# Reading a minibinder's interface with an alkylhydroperoxidase family enzyme

An arginine on a positively charged stretch of helix is the landmark of this site, with a leucine-rich patch nearby. The target is an alkylhydroperoxidase family enzyme from Actinomycetota, and the binder has 66 residues. Every structure and verdict here comes from computation, with no bench measurement behind it.

Target sequence: MTSALRRLDYEQLDASLQEALGPKVRRLGYLGEFFAVAGHQPAAMLAFHEFTEALKRALPPELAEVVALTAAAELGSDYERCQHERLAVSLGFGLAWIAAAEGREGSDPSFLSDEARCTRDLVLAILADRGHEAGVQVDVAIEQLGEEQTVAVLLLIGRSVAHGFVSNSTGLTAPVPSVFDGAAVVTAS

Starting binder: SIEEAEEEFAEFLRELKVEGLSESEVAVGFRAFLLNEKGYLESEFADYDFENPEIVDRIFDLIAER

The two are predicted to dock like this:
């Protein structure tokens, strides 16, 4: 379901957002639909982009991806889920790991590290009760990850919720299929 | 050669349509690509500096060429 909210072209973005996103758009050859929608709020979107990049720098890729995949699966954000599945492939994570991070039927959580498992548990606990009743999972995360990474995880969960709500409510279309819908990723061009 | 693998990795990333790559993610991904997709042994790239900005920039440039 696609909303009436107009998708901006890159050239229609505020100058500050064009500058920040220019390298990414040149590399990809297109502007991601999330930015096309969220670009109606250029100052907020610039801050959101910088916030996300800071969190990525604060976390090992495994922890950032398990947050993204767990949150996207729980929120039903196919836009984020499909893209993060492909990012995880590009980072060298296998399909069994990705399935475990998403909690897919029949998946085996032993493919996740102890740190990734406690991180996934924290994401689930926070989403299940809007952050209430997650104290046990926060304590485990502090023990496993330390305070700096635990705070980064907590903030990244919030970032994932904000992104998921925008994506779902405006009807963003996943630009790529799920890695579980076929073999195109493994052998295709 | 590893230089040829840089070009192959860029093509791999373009076909996946991966968004939002950071420099560190390119470095991690390229190392994983050599191991998992190209079958390199760790000993074959022990001296390769995956975090060298020149290498990361070359891979980004290769992605953009197409």
């Amino acid at each position: 379901m696609t909303s009436a909210l107009r998708r901006l072209d890159y050239e229609q973005l505020d100058a500050s957002l064009q500058e920040a996103l220019g390298p990414k758009v040149r590399r990809l050859g297109y502007l991601g639909e999330f930015f096309a929608v969220a670009g109606h709020q250029p100052a907020a979107m610039l801050a959101f982009h910088e916030f996300t990049e800071a969190l990525k720098r604060a976390l090992p890729p495994e922890l950032a991806e398990v947050v993204a995949l767990t949150a996207a699966a729980e929120l039903g954000s196919d836009y984020e889920r499909c893209q993060h599945e492909r990012l995880a492939v590009s980072l060298g994570f296998g399909l069994a790991w990705i399935a475990a991070a998403e909690g897919r039927e029949g998946s085996d959580p032993s493919f996740l590290s102890d740190e990734a498992r406690c991180t996934r548990d924290l994401v689930l606990a926070i989403l299940a009760d809007r952050g209430h009743e997650a104290g046990v999972q926060v304590d485990v995360a502090i023990e496993q990850l330390g305070e700096e990474q635990t705070v980064a995880v907590l903030l990244l969960i919030g970032r994932s919720v904000a992104h998921g709500f925008v994506s779902n409510s405006t009807g963003l279309t996943a630009p790529v299929p799920s890695v579980f819908d076929g073999a195109a990723v493994v052998t295709a061009s | 050669s590893i230089e040829e693998a840089e070009e192959e990795f860029a093509e791999f990333l373009r076909e996946l349509k991966v968004e939002g790559l950071s420099e560190s993610e390119v470095a991690v991904g390229f190392r994983a690509f050599l191991l998992n997709e190209k079958g390199y042994l760790e000993s074959e790239f022990a001296d390769y500096d995956f975090e060298n900005p020149e290498i990361v920039d070359r891979i980004f440039d290769l992605i953009a060429e197409r």

Initially, binder F60 and I63 rest against that arginine, target R27. Binder L13, L16, V18, E25 and V28 cover the target helix running from R86 to L91. Edits are always to the binder, and each candidate is compared with the parent, the best design so far.

## Candidate 1: L16→F and G20→K

This pair gives a poorer predicted binder. In the parent, L16 in helix 1 lies against target V89 and S90, and the backbone of loop residue G20 hydrogen-bonds to target K56. The candidate has no reliable pose, so neither a bulkier ring nor an added positive charge can be singled out.

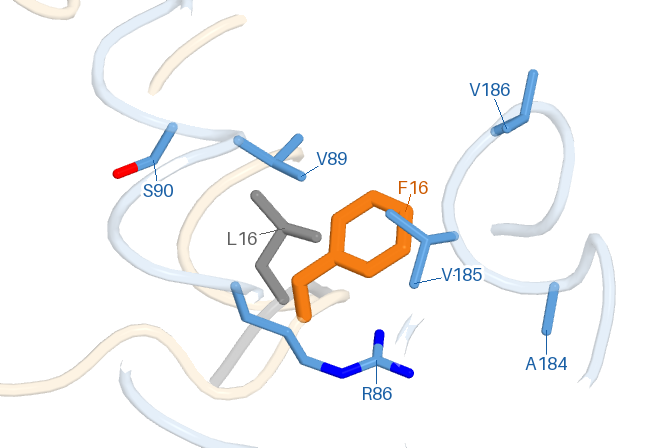
L16→F overlaid on the parent's pose near target R86, V89 and S90, with the old side chain gray, the new one orange and target residues blue. Dashes in these pictures mark polar contacts in a single prediction; the text counts only contacts that most of the models share.

## Candidate 2: E19→R and E25→L

With these edits, binding is predicted to be weaker. Loop residue E19 had touched target L28, Y30 and Q83, while E25 in helix 2 met target L91. Losing both acids may suit this basic site badly, but the candidate cannot be placed with confidence.

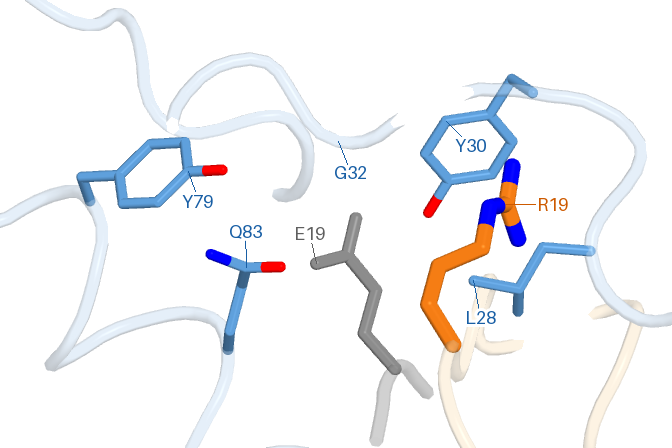
E19→R overlaid on the parent's pose, beside target L28, Y30 and Q83.

## Candidate 3: G20→M

G20→M is predicted to bind far more tightly. The backbone hydrogen bond to target K56 survives, and methionine reaches target F35, offering nonpolar surface that glycine lacks. Binder K17 and V18 gain backbone hydrogen bonds to target Q83 and R27 respectively, and binder E19 now meets target Y79. The benefit probably comes from the whole loop seating better. This becomes the parent.

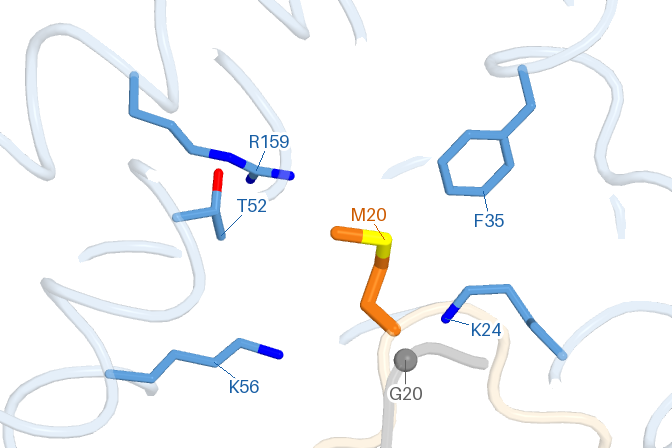
G20→M with target K24, F35 and K56.

## Candidate 4: E25→D

Predicted binding is essentially unchanged by E25→D. The shorter acid keeps the parent's salt bridge to target K56 and its contacts with target L87 and L91. It no longer sits near the like charge of target E65, but binder E19 and M20 lose touch with target Y79 and F35. These effects may cancel, and the parent stays.

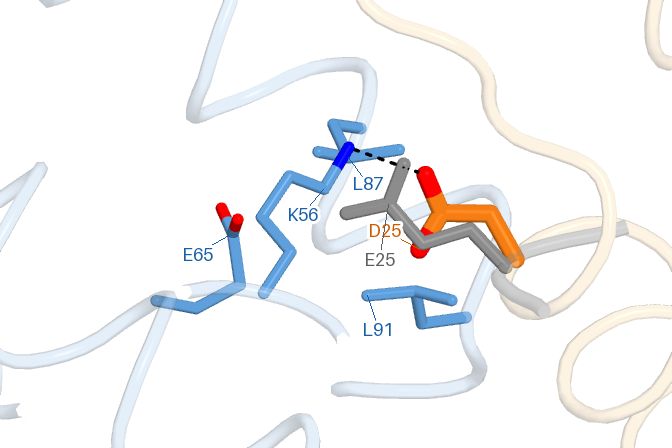
E25→D among target K56, E65, L87 and L91.

## Candidate 5: E25→F and F60→E

This candidate is expected to be a much weaker binder. It removes both the salt bridge from binder E25 to target K56 and the helix 3 ring lying against target R27. Either loss could matter, and no dependable pose emerges to tell them apart.

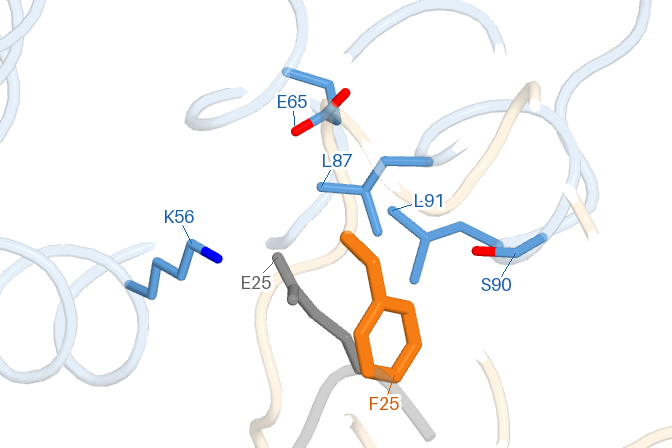
E25→F overlaid on the parent's pose, near target K56, L87 and L91.

## Candidate 6: S24→D and E25→D

Together these make a better predicted binder. D25 again pairs with target K56, while position 24 in helix 2 goes from no stable contact to grazing target R57. Since E25→D alone was neutral, S24→D appears to make the difference, perhaps through attraction to these basic residues. So faint a contact is only a partial explanation, and binder M20 again loses target F35. Both edits carry forward.

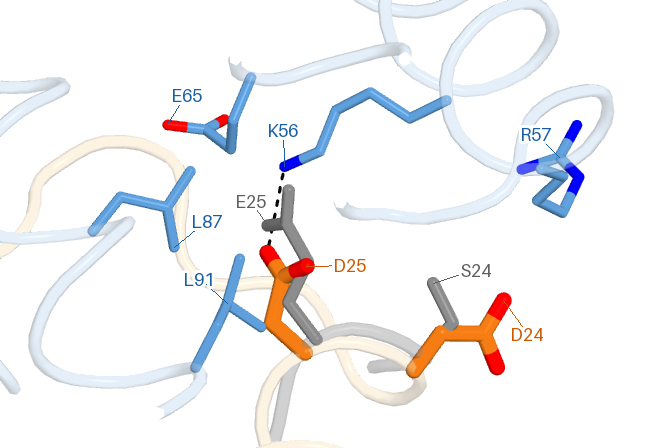
S24→D and E25→D with target K56, R57, L87 and L91.

## Candidate 7: L41→P and A64→G

The pair is expected to be a stronger binder. Loop position 41 has no lasting target contact as either residue. Near the C-terminus, G64 makes a backbone hydrogen bond to target R26 that alanine did not, possibly because glycine allows more backbone shapes.

The binding loop also rearranges. Binder M20 settles against target K24 and F35, and the hydrogen bond to target K24 passes from binder E19 to L21. Binder L13 leaves target S90, and M20 gives up its bond to target K56. Neither edit can take sole credit, and both enter the parent.

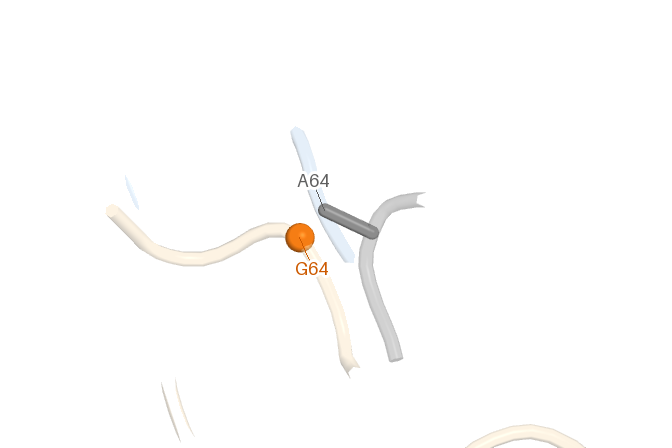
A64→G, with no target residue near enough to be drawn.

## Candidate 8: E19→M and I63→Y

Predicted binding is far weaker with these edits. Binder E19 had hydrogen-bonded to target Y79 and, through its backbone, to target R27 and Q83. Methionine cannot replace the carboxylate's bonding and lies instead by target Y30, P175 and V176. In helix 3, position 63 trades target R27 for L28. The whole pose shifts, and either edit could be responsible.

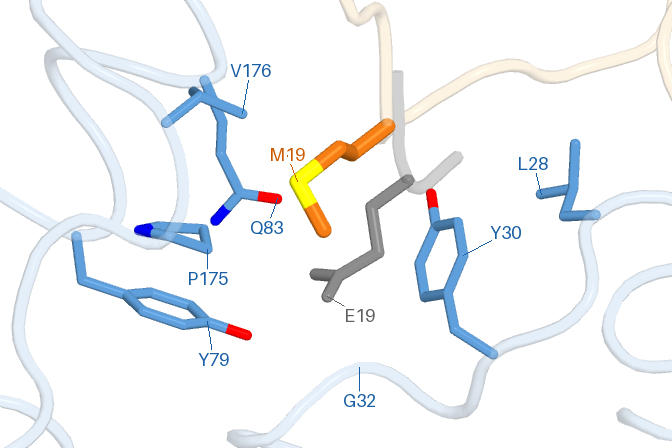
E19→M with target Y30, Y79, Q83, P175 and V176.

## Candidate 9: F12→E

F12→E yields a poorer predicted binder. The helix 1 phenylalanine had covered target V89 and V186, whereas glutamate only skims target V89, T187 and S189. A charged group is probably a poor substitute for a ring against two valines. Binder N36 also loses its hydrogen bond to the backbone of target G92.

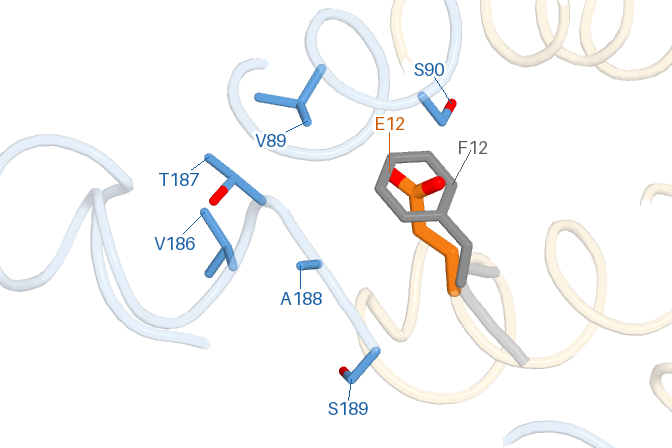
F12→E near target V89, V186, T187 and S189.

## Candidate 10: E8→A and L21→D

This combination is predicted to bind much more weakly. Position 8 in helix 1 stays clear of the target throughout. Loop residue L21 had leaned on target R27 and made a backbone hydrogen bond to target K24. Aspartate forms a salt bridge with that lysine, but binder V18 and E19 lose their backbone bonds to target R27. The new charge pair seems not to repay the disturbed loop, though E8→A may also contribute.

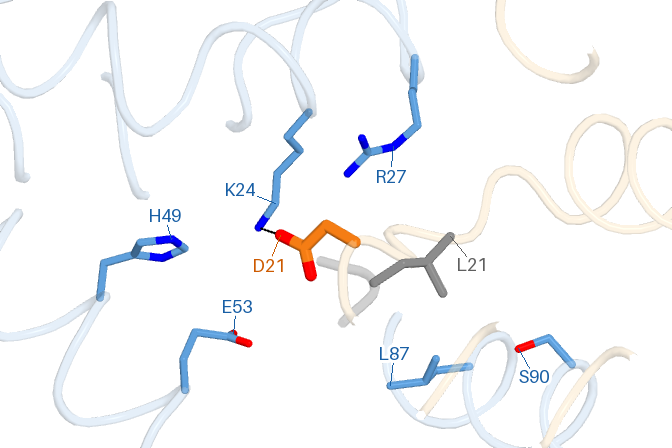
L21→D with target K24 and R27.

## Candidate 11: E19→K and E37→N

The result is a far poorer predicted binder. Lysine reverses the charge where E19 bonded to target Y79, and asparagine replaces a helix 2 glutamate that touched target A188. No convincing pose is found. All three replacements of E19 have fared badly, although each came with a second edit.

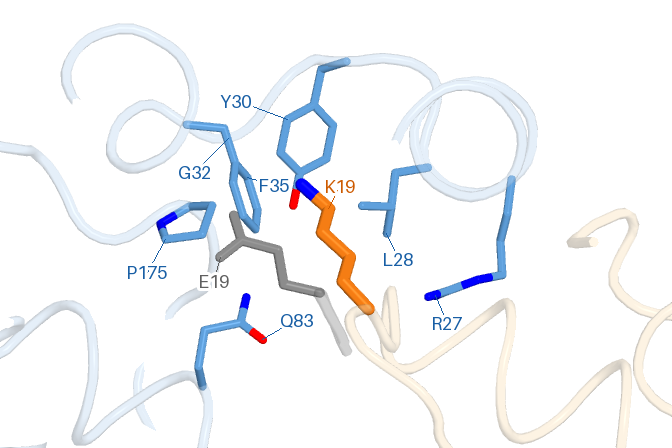
E19→K overlaid on the parent's pose, near target R27, L28 and Q83.

## Candidate 12: K17→Y and E65→W

These two are expected to make a much weaker binder. Loop position 17 only brushes the target before and after. Binder E65, however, had formed salt bridges with target K24 and R27, hydrogen-bonded through its backbone to R26 and touched P23. Tryptophan keeps only contact with target R27. The missing acid is the likelier cause, though binder E19 also loses target Y79.

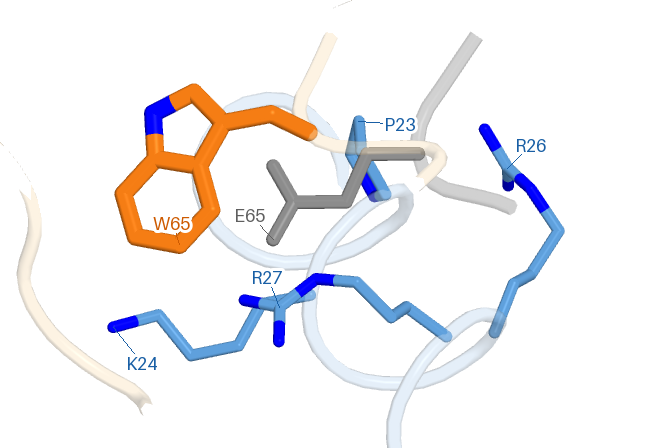
E65→W beside target P23, K24, R26 and R27.

## Candidate 13: L21→E

On its own, L21→E is predicted to bind far more weakly. Leucine's contacts with target K24 and R27 disappear, and the new carboxylate lands near the like charge of target E53. As with aspartate here, binder V18 and E19 lose their backbone bonds to target R27. That shared loss suggests leucine's nonpolar packing holds the loop in place.

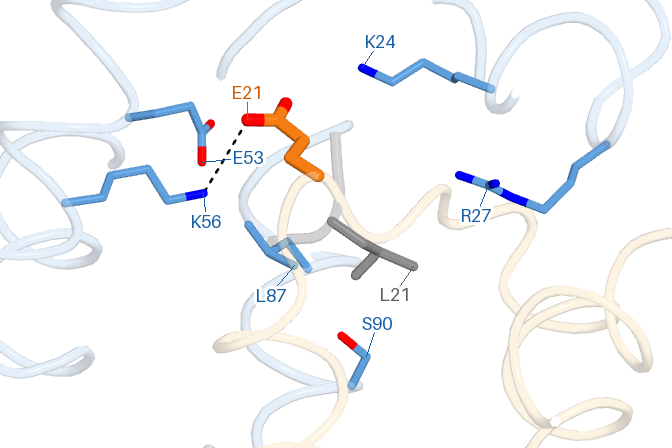
L21→E with target K24, R27 and E53.

## Candidate 14: F12→R and E65→D

A weaker binder is expected from this pair. R12 hydrogen-bonds to target T187 but abandons the two valines that phenylalanine covered. D65 keeps the salt bridge to target R27 and bonds to the backbone of target K24, yet loses the K24 salt bridge and the bond to R26. Both the missing ring and the shorter acid are plausible costs.

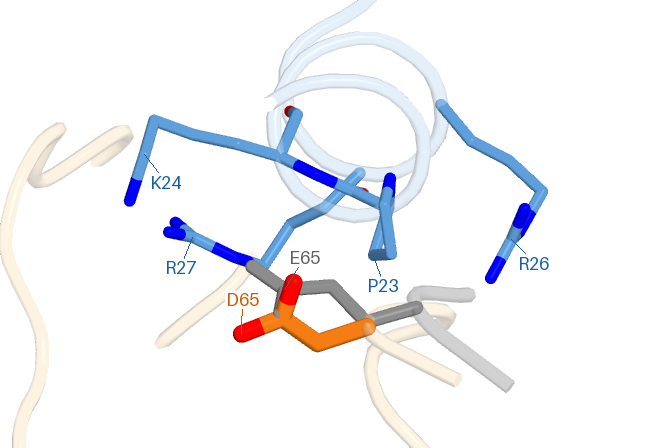
E65→D with target P23, K24, R26 and R27.

## Candidate 15: D24→W and E65→V

This is a much poorer predicted binder. Binder D24 has no persistent contact in the parent, and tryptophan adds packing against target R57. Valine at 65 loses all of glutamate's steady contacts, including both salt bridges. That fits a need for an acid there, but removing the charge at 24 may hurt too.

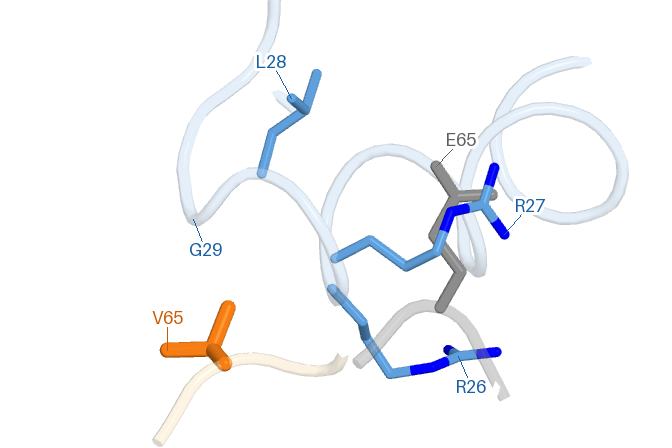
E65→V near target R26, R27 and L28, with the parent overlaid on the new pose.

## What this target wants

Candidate 7 is the best design overall, carrying G20→M, S24→D, E25→D, L41→P and A64→G. Its modelled interface is confident, and it is predicted to bind far more tightly than the start.

Final binder: SIEEAEEEFAEFLRELKVEMLSEDDVAVGFRAFLLNEKGYPESEFADYDFENPEIVDRIFDLIGER

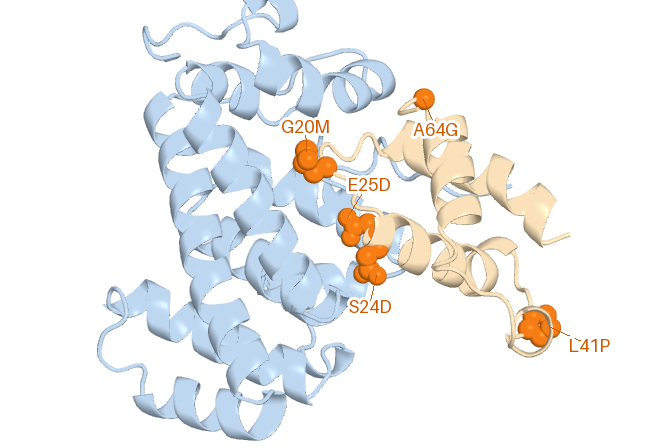
The final complex, with the target pale blue, the binder pale orange and side chains that differ from the start as orange spheres.

The predictions favor a well-seated binder loop from V18 to L21, whose backbone hydrogen-bonds to target K24, R27 and Q83. Within it they favor methionine at 20 against target K24, F35 and H49, and leucine at 21 against target R27. On helix 1, they prefer phenylalanine at 12 over the target's V89 and V186. Binder L16, V28 and I63 supply further nonpolar packing.

Acids are favored at particular binder positions: glutamate at 65 for target K24 and R27, either acid at 25 for target K56, glutamate at 19 for target Y79, and probably aspartate at 24. The support for 19 and 65 comes only from paired edits, as does that for P41 and G64.

The predictions argue against acids at binder position 21, charged residues at 12, and giving up the acids at 19, 25 or 65. Basic as the site is, negative charge appears to help only where it leaves the nonpolar packing and the loop's backbone bonds intact.